# Side-chain replacements in a minibinder for a cyclic nucleotide-binding protein

The target was a cyclic nucleotide-binding domain-containing protein from Streptomyces.

Target sequence: MAVTAHLLDTLPPESRDRLTELAKETEFPAGTRIFEEGRRADRFWIIRRGNVRLDMRVPGRQPVTVESLQSGDLVGWSWLFPPYTWHLAARAVNDVQVLEFDADVVRELCETDPEFGRAVVLHVAEVIGSRLRAARRHILELYGPYGTGRPGGSDADDEGDDDANPN

Starting binder: MSESEEDDRRIERISEEAQKELEEFEREFEKISDPRSRKPPYKLAAQFKYYIELSKLLRMLLELIRKMRR

Here is the predicted structure of the unmutated complex.
């Protein structure tokens, strides 16, 4: 049992025990779509092993990976705030083992136990702050040098029909 | 320093860093949403949308934390 779940490690012992009792171990095979944009956010996860990508749909285009998550990372925060629906899709990159939580049960606990709720909200705020900084860095990488462009789709794609004109 | 005081400092640090990030984002977002420069590639647009979602969430969390301090 991999014990690299940051949320659990930073909670007070009583809150950690309560949250741990609510966890269900589960697995997602490589390629599994864990959740889809628009569906009800009624669960969340902590990664024990493996990698999860968060993707944003772009109409008429391939989805864009906006985040890559690994062991210890929280998957899903849309359950904390109305309207409790996913704004992203999540996909298992490889075989993923997670702790799974019922979001309705945990949210109720946050509301009825202020000490537990404060600990959870504080930790999620730290996680979101870190992800906000990472997302800003991705924007700067895409925007700042984007006009000079890293050739996104080509490695020595000569494009040349290099005079291979068959006539 | 007591545990309560350490938590309060931790919350204040998160709030200050978050506020700084939000202010920087608002400046960058204003430049990019200018109608005169409306041509971000779709991958960049997706990253901005994600950043906006995160910043909304963080603002809500900071307000909730602020209420908890009372």
């Amino acid at each position: 049992m991999a014990v690299t779940a940051h949320l659990l490690d930073t909670l007070p012992p009583e809150s950690r025990d309560r949250l741990t009792e609510l966890a269900k171990e589960t697995e997602f095979p490589a390629g599994t779509r864990i959740f889809e944009e628009g569906r009800r956010a009624d669960r969340f996860w902590i990664i024990r092993r493996g990698n999860v990508r968060l993707d944003m749909r772009v109409p008429g285009r391939q989805p864009v990976t906006v985040e890559s998550l690994q062991s210890g990372d929280l998957v899903g925060w849309s359950w904390l705030f109305p309207p409790y629906t996913w704004h992203l899709a999540a996909r298992a990159v490889n075989d993923v083992q997670v702790l799974e939580f019922d979001a309705d049960v945990v949210r109720e606990l946050c509301e009825t136990d202020p000490e537990f709720g404060r600990a959870v909200v504080l930790h999620v705020a730290e996680v979101i702050g870190s992800r906000l900084r990472a997302a800003r860095r991705h924007i700067l990488e895409l925007y700042g040098p984007y006009g000079t462009g890293r050739p996104g789709g080509s490695d020595a794609d000569d494009e040349g029909d290099d005079d291979a004109n068959p006539n | 320093m007591s545990e309560s005081e350490e938590d309060d400092r931790r919350i204040e640090r998160i709030s200050e860093e978050a506020q700084k990030e939000l202010e920087e984002f608002e400046r960058e977002f204003e430049k990019i949403s200018d109608p005169r420069s409306r041509k971000p590639p779709y991958k960049l647009a997706a990253q901005f949308k994600y950043y906006i979602e995160l910043s909304k969430l963080l603002r809500m969390l900071l307000e909730l934390i602020r209420k908890m301090r009372r």

All structures and binding outcomes here were predicted by computer rather than measured.

## Glu17→Phe

With Glu17→Phe, the binder was predicted to bind more strongly than the starting design. Glu17, in the binder's first helix, had formed a salt bridge with target Arg133. The new ring lay against target Gly129, Leu132 and Arg133. Glycine leaves room on a helix surface, and covering that spot with a flat, nonpolar ring probably outweighed the lost charge pair. This design became the baseline.

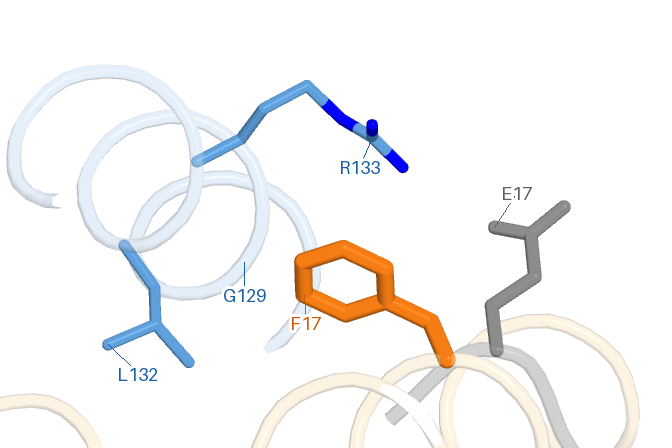
Glu17→Phe, with the old side chain in gray, the new one in orange, and target Gly129, Leu132 and Arg133 in blue. Throughout, dashed lines are the polar contacts of just the one model drawn; only those that persist from model to model count as bonds in the text.

## Asp7→Thr

The binder bearing Asp7→Thr was predicted to hold the target better than the baseline. Near the start of the first helix, Asp7 had rested against target Leu122, whereas threonine only grazed target Arg118. Removing a charge from beside a leucine may have helped, though so light a contact explained little. The replacement was kept.

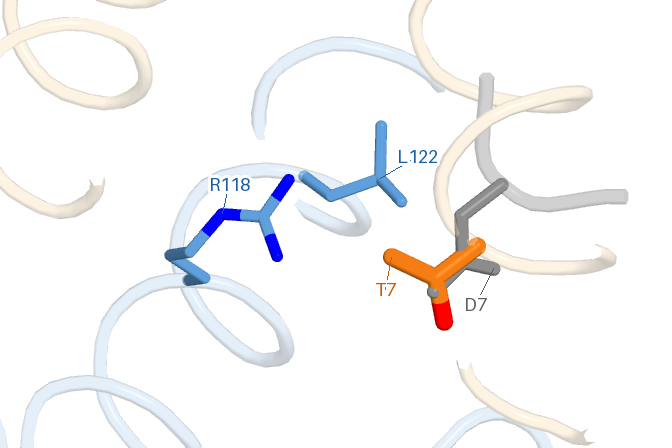
Asp7→Thr near target Arg118 and Leu122.

## Gln47→Ile

Gln47→Ile was a neutral replacement for predicted binding. From the binder's second helix, Gln47 had hydrogen-bonded to the backbone of target Thr65 and touched target Ile139. Isoleucine could make no such bond and merely brushed target Val64, Thr65 and Val66, so the bond seemed dispensable. The baseline retained glutamine.

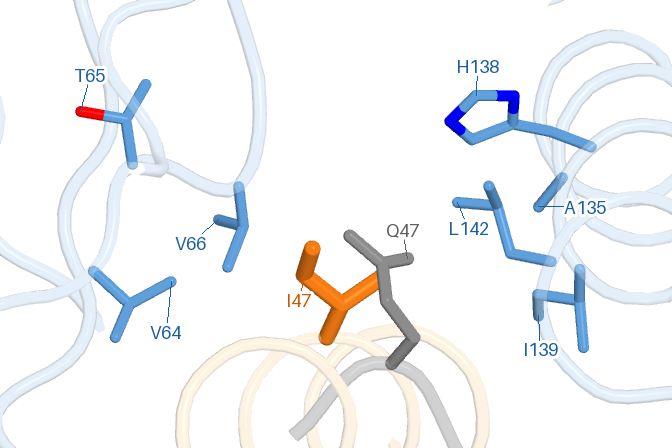
Gln47→Ile among target Val64, Thr65, Val66, Ala135, His138, Ile139 and Leu142.

## Glu21→Lys + Phe48→Leu

Given Glu21→Lys + Phe48→Leu, the binder was expected to bind about as strongly as before. In the first helix, position 21 exchanged a salt bridge to target Arg136 for contact with target Leu132. In the second, Leu48 scarcely reached target Ile139, against which phenylalanine had packed. New contacts elsewhere, including binder Phe25 with target Ala135, may have compensated. Neither replacement was kept.

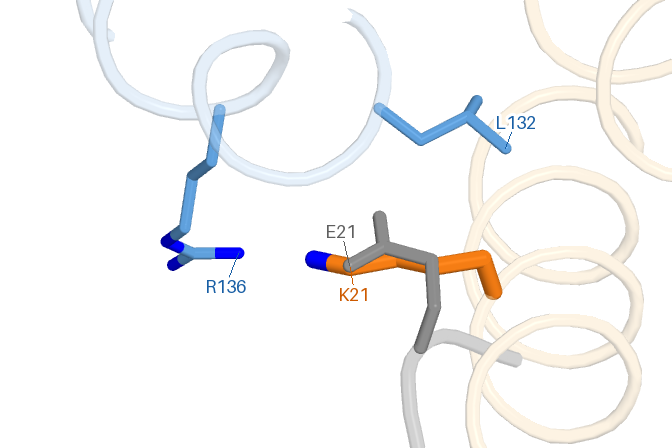
Glu21→Lys beside target Leu132 and Arg136.

## Leu44→Asn + Leu61→Glu

The design with Leu44→Asn + Leu61→Glu fared worse than the baseline in predicted binding. Both positions lay in the second helix. Asn44 lost leucine's contact with target Tyr143. Glu61 kept leucine's neighbors, target Phe81, Val124, Ala125 and Ile128, but brought a carboxylate into that nonpolar patch. Shedding water from a charge without a partner is costly, although either replacement could have caused the decline. Both were dropped.

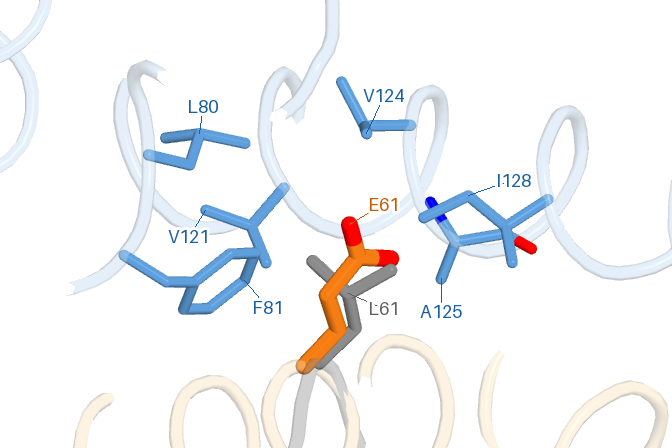
Leu61→Glu among target Leu80, Phe81, Val121, Val124, Ala125 and Ile128.

## Leu61→Phe

Leu61→Phe counted as neutral for modelled binding. The ring kept target Phe81, Val124 and Ile128, lost Ala125, and reached Leu80 and Val121. The patch apparently accepted a larger nonpolar group without rewarding it, and leucine stayed.

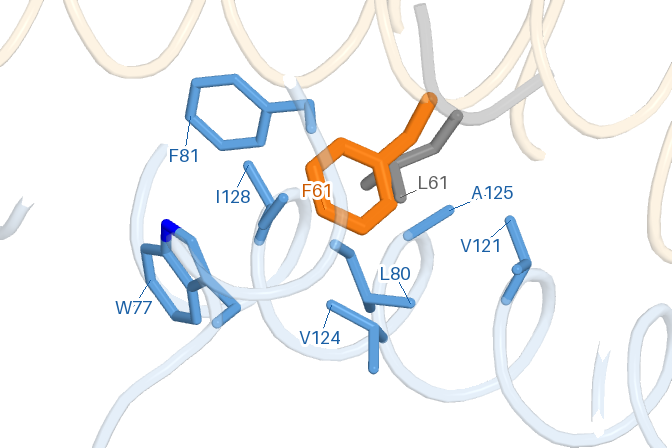
Leu61→Phe among target Trp77, Leu80, Phe81, Val121, Val124, Ala125 and Ile128.

## Ile32→Tyr + Leu61→Trp

After Ile32→Tyr + Leu61→Trp, the binder was predicted to bind far less strongly. Tyr32, late in the first helix, preserved isoleucine's contact with target Tyr143. Trp61 left target Val124 and Ile128 for Val121 and Leu122, hydrogen-bonding to the Val121 backbone, while binder Ile65 lost its contact with target Leu122. Tryptophan may have been too bulky, but its effect could not be separated from tyrosine's. The baseline stood.

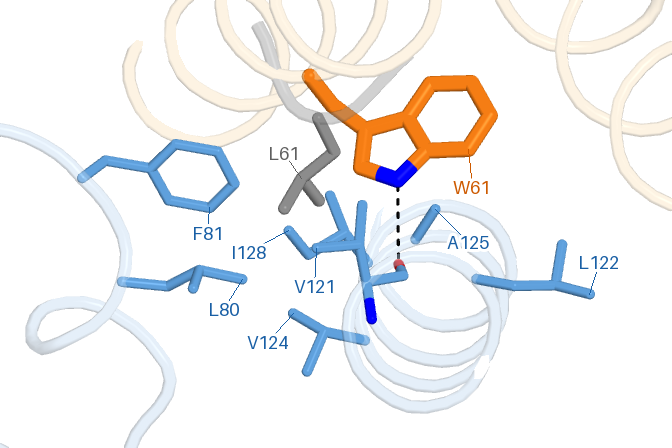
Leu61→Trp among target Leu80, Phe81, Val121, Leu122, Val124, Ala125 and Ile128.

## Ile32→Leu + Leu61→Arg

The binder carrying Ile32→Leu + Leu61→Arg was expected to hold the target far worse than the baseline. It could not be placed reliably on the target, so its contacts were unknown. Ile32 had touched target Tyr143, and Leu61 had occupied the nonpolar patch around target Phe81. A long, charged arginine would plausibly suit that patch poorly, though Leu32 may have contributed. Neither was adopted.

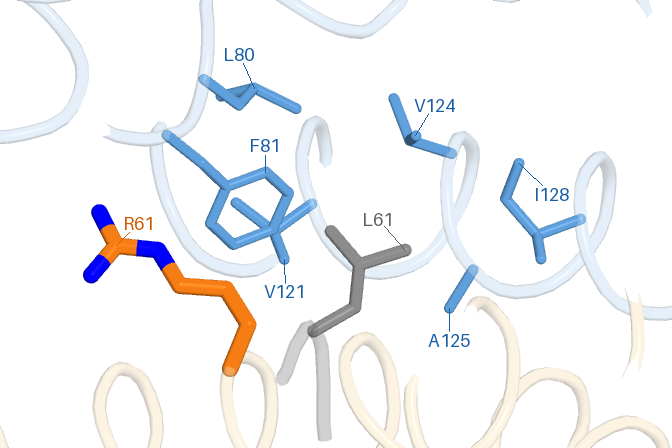
Leu61→Arg, with the variant laid onto the earlier design's pose, near target Leu80, Phe81, Val121, Val124, Ala125 and Ile128.

## Ile65→Leu

Ile65→Leu amounted to a neutral change in predicted affinity. Near the end of the second helix, both isomers packed against target Val121 and Leu122, suggesting that the branching mattered little here. Ile65 remained.

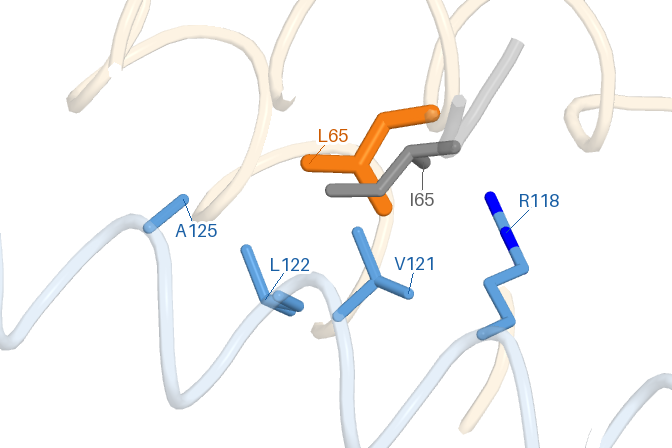
Ile65→Leu beside target Arg118, Val121, Leu122 and Ala125.

## Arg10→Lys + Lys20→Arg

With Arg10→Lys + Lys20→Arg, both in the first helix, the binder was predicted to bind more strongly. Lys10 kept arginine's hydrogen bond to the backbone of target Thr10 but gave up its contact with target Leu122 and its salt bridge to target Glu126. Lys20 had lacked a steady partner, and Arg20 sat near the like charge of target Arg133.

Neither local change explained the gain. It may have arisen elsewhere: binder Phe25 and Phe29 met target Ala135 and Ile139, respectively, and binder Tyr51 hydrogen-bonded to target His138. Meanwhile, binder Leu44 and Phe48 let go of target Tyr143 and Ile139. Both replacements entered the baseline.

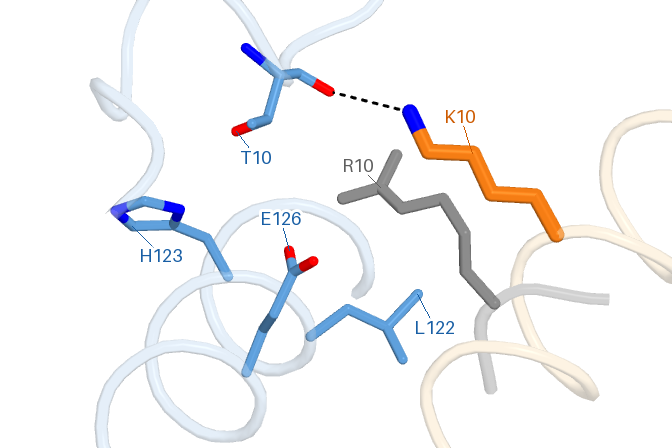
Arg10→Lys near target Thr10, Leu122, His123 and Glu126.

## Ile14→Leu

The binder bearing Ile14→Leu fell far below the baseline in predicted binding. Either side chain reached from the first helix to target Leu122 and Glu126. Farther away, however, binder Phe25 lost target Ala135 and Ile139, the bond from binder Tyr51 to target His138 disappeared, and binder Leu44 and Phe48 regained their earlier partners. Isoleucine's shape may have helped seat the helix, and it was retained.

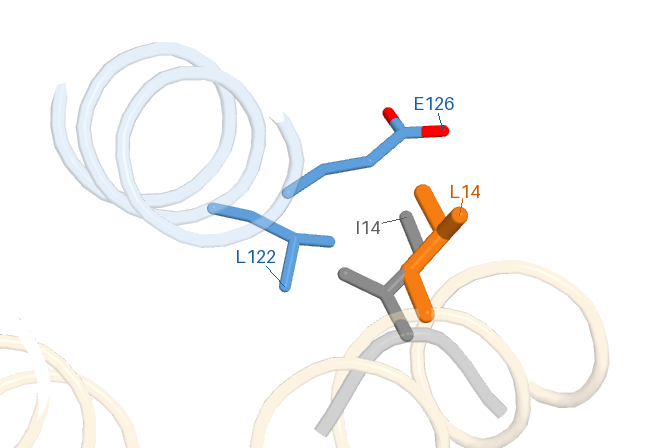
Ile14→Leu against target Leu122 and Glu126.

## Arg13→Tyr + Arg20→Gln

Arg13→Tyr + Arg20→Gln was a large downgrade to computed binding. Position 13, in the first helix, had no steady target contact with either residue. Gln20 had none either, and removed the like-charge approach to target Arg133, which might have been expected to help. These contacts did not account for the loss, and both arginines stayed.

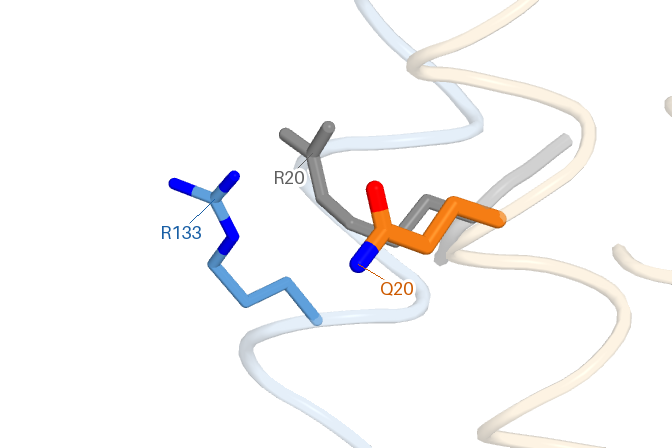
Arg20→Gln near target Arg133.

## Glu24→Tyr

Once given Glu24→Tyr, the binder was expected to bind less strongly. In the first helix, Glu24 had both packed against target Arg136 and formed a salt bridge with it; tyrosine kept only the packing. The pose shifted, pulling binder Ile11 and Ile14 off target Leu122. The charge pair had probably helped position the helix, and glutamate was kept.

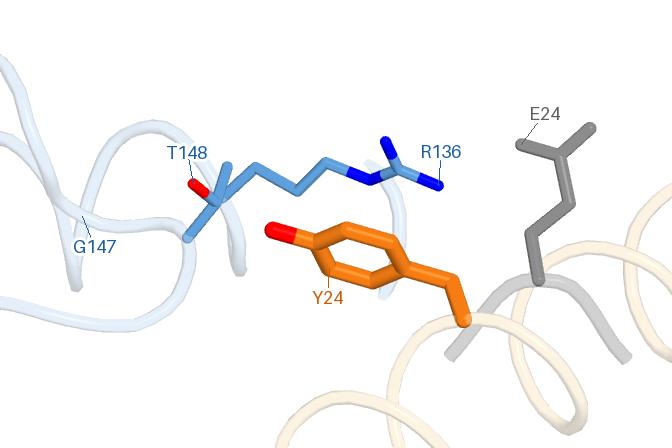
Glu24→Tyr, with the old binder laid onto the new pose, near target Arg136, Gly147 and Thr148.

## Leu61→Gly

The design with Leu61→Gly was predicted to hold the target about as well as the baseline. Leucine had packed against target Phe81, Val124 and Ala125, while glycine made only glancing contact with target Phe81 and Val121. New contacts, including a hydrogen bond from binder Tyr50 to target Arg131, may have compensated. Filling this patch was apparently optional, so any harm from position 61 in earlier designs more likely came from added charge or bulk. The baseline kept leucine.

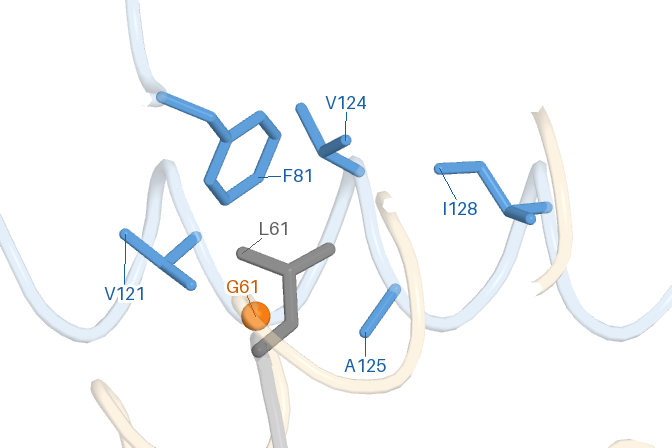
Leu61→Gly beside target Phe81, Val121, Val124, Ala125 and Ile128.

## Lys31→Arg

Lys31→Arg was a major downgrade in modelled affinity. Neither residue, late in the first helix, touched the target steadily. Binder Leu44 and Phe48 returned to target Tyr143 and Ile139, as with Ile14→Leu and Arg13→Tyr + Arg20→Gln, but the contacts offered no clear cause for so large a drop. Lysine stayed.

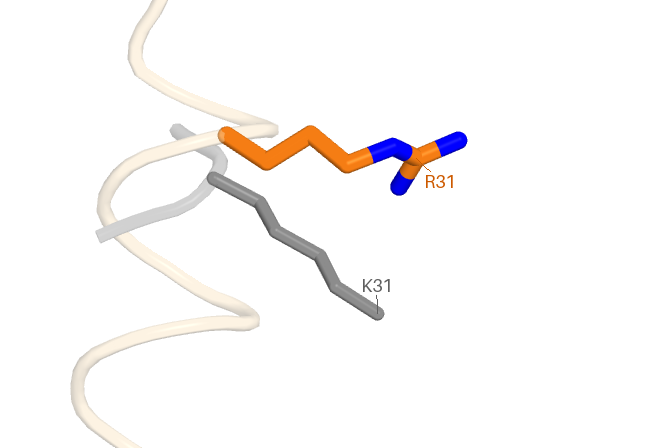
Lys31→Arg, with the old binder laid onto the new pose and no target residue close enough to be drawn.

## Glu21→Tyr + Leu57→Thr

With Glu21→Tyr + Leu57→Thr, the binder was predicted to bind much less strongly. Glu21 had formed salt bridges with target Arg133 and Arg136; tyrosine packed against both and target Leu132, but offered no negative charge. In the second helix, the smaller, more polar Thr57 kept target Phe81 and Ile128 but lost Trp77. Binder Ile11 and Ile14 also left target Leu122. Either replacement could have been responsible, particularly since Glu21 had been expendable in an earlier pairing. Neither was kept.

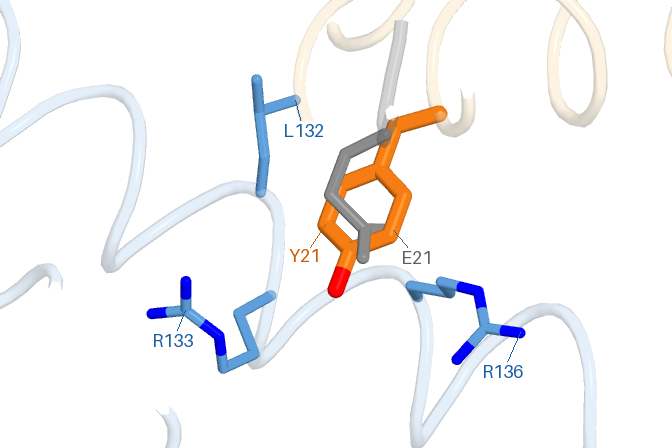
Glu21→Tyr, with the old binder laid onto the new pose, near target Leu132, Arg133 and Arg136.

## The final design

The best design combined Asp7→Thr + Arg10→Lys + Glu17→Phe + Lys20→Arg. It was predicted to bind far better than the starting binder, with a confidently modelled interface.

Final binder: MSESEETDRKIERISEFAQRELEEFEREFEKISDPRSRKPPYKLAAQFKYYIELSKLLRMLLELIRKMRR

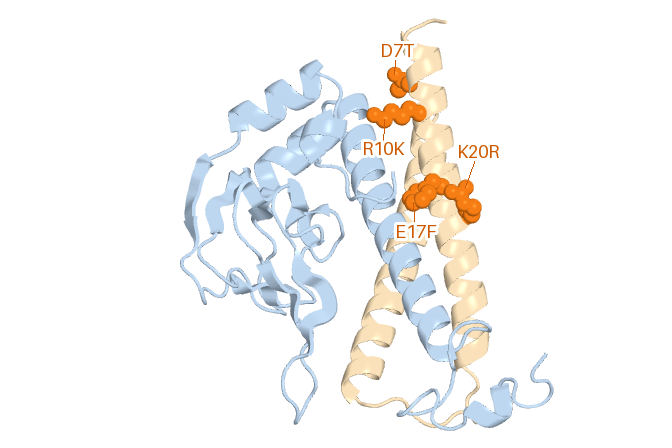
The whole final complex, with the target in pale blue, the binder in pale orange, and side chains that differ from the start as orange spheres.

## What this target wants from a binder

Along the binder's first helix, the predictions favored phenylalanine at 17 over target Gly129, isoleucine at 14 against target Leu122, glutamate at 24 paired with target Arg136, and threonine rather than aspartate at 7. Glu21 also paired with the target's arginines, though its value was never isolated. Lys10 and Arg20 were favored only as a pair.

In the second helix, nonpolar side chains at 54, 57, 58, 61 and 65 covered the target surface formed by Trp77, Phe81 and the helix from Val121 to Leu132. Binder Tyr50 and Tyr51 added hydrogen bonds to target Glu67 and His138. Much of this face went untested, but position 61 tolerated leucine, phenylalanine or glycine, and position 65 accepted leucine or isoleucine.

The predictions disfavored leucine at 14, tyrosine at 24 and, for unclear reasons, arginine at 31. Paired replacements also suggested avoiding charge or tryptophan at 61, and treating Arg13→Tyr + Arg20→Gln and Glu21→Tyr + Leu57→Thr as risks to modelled binding.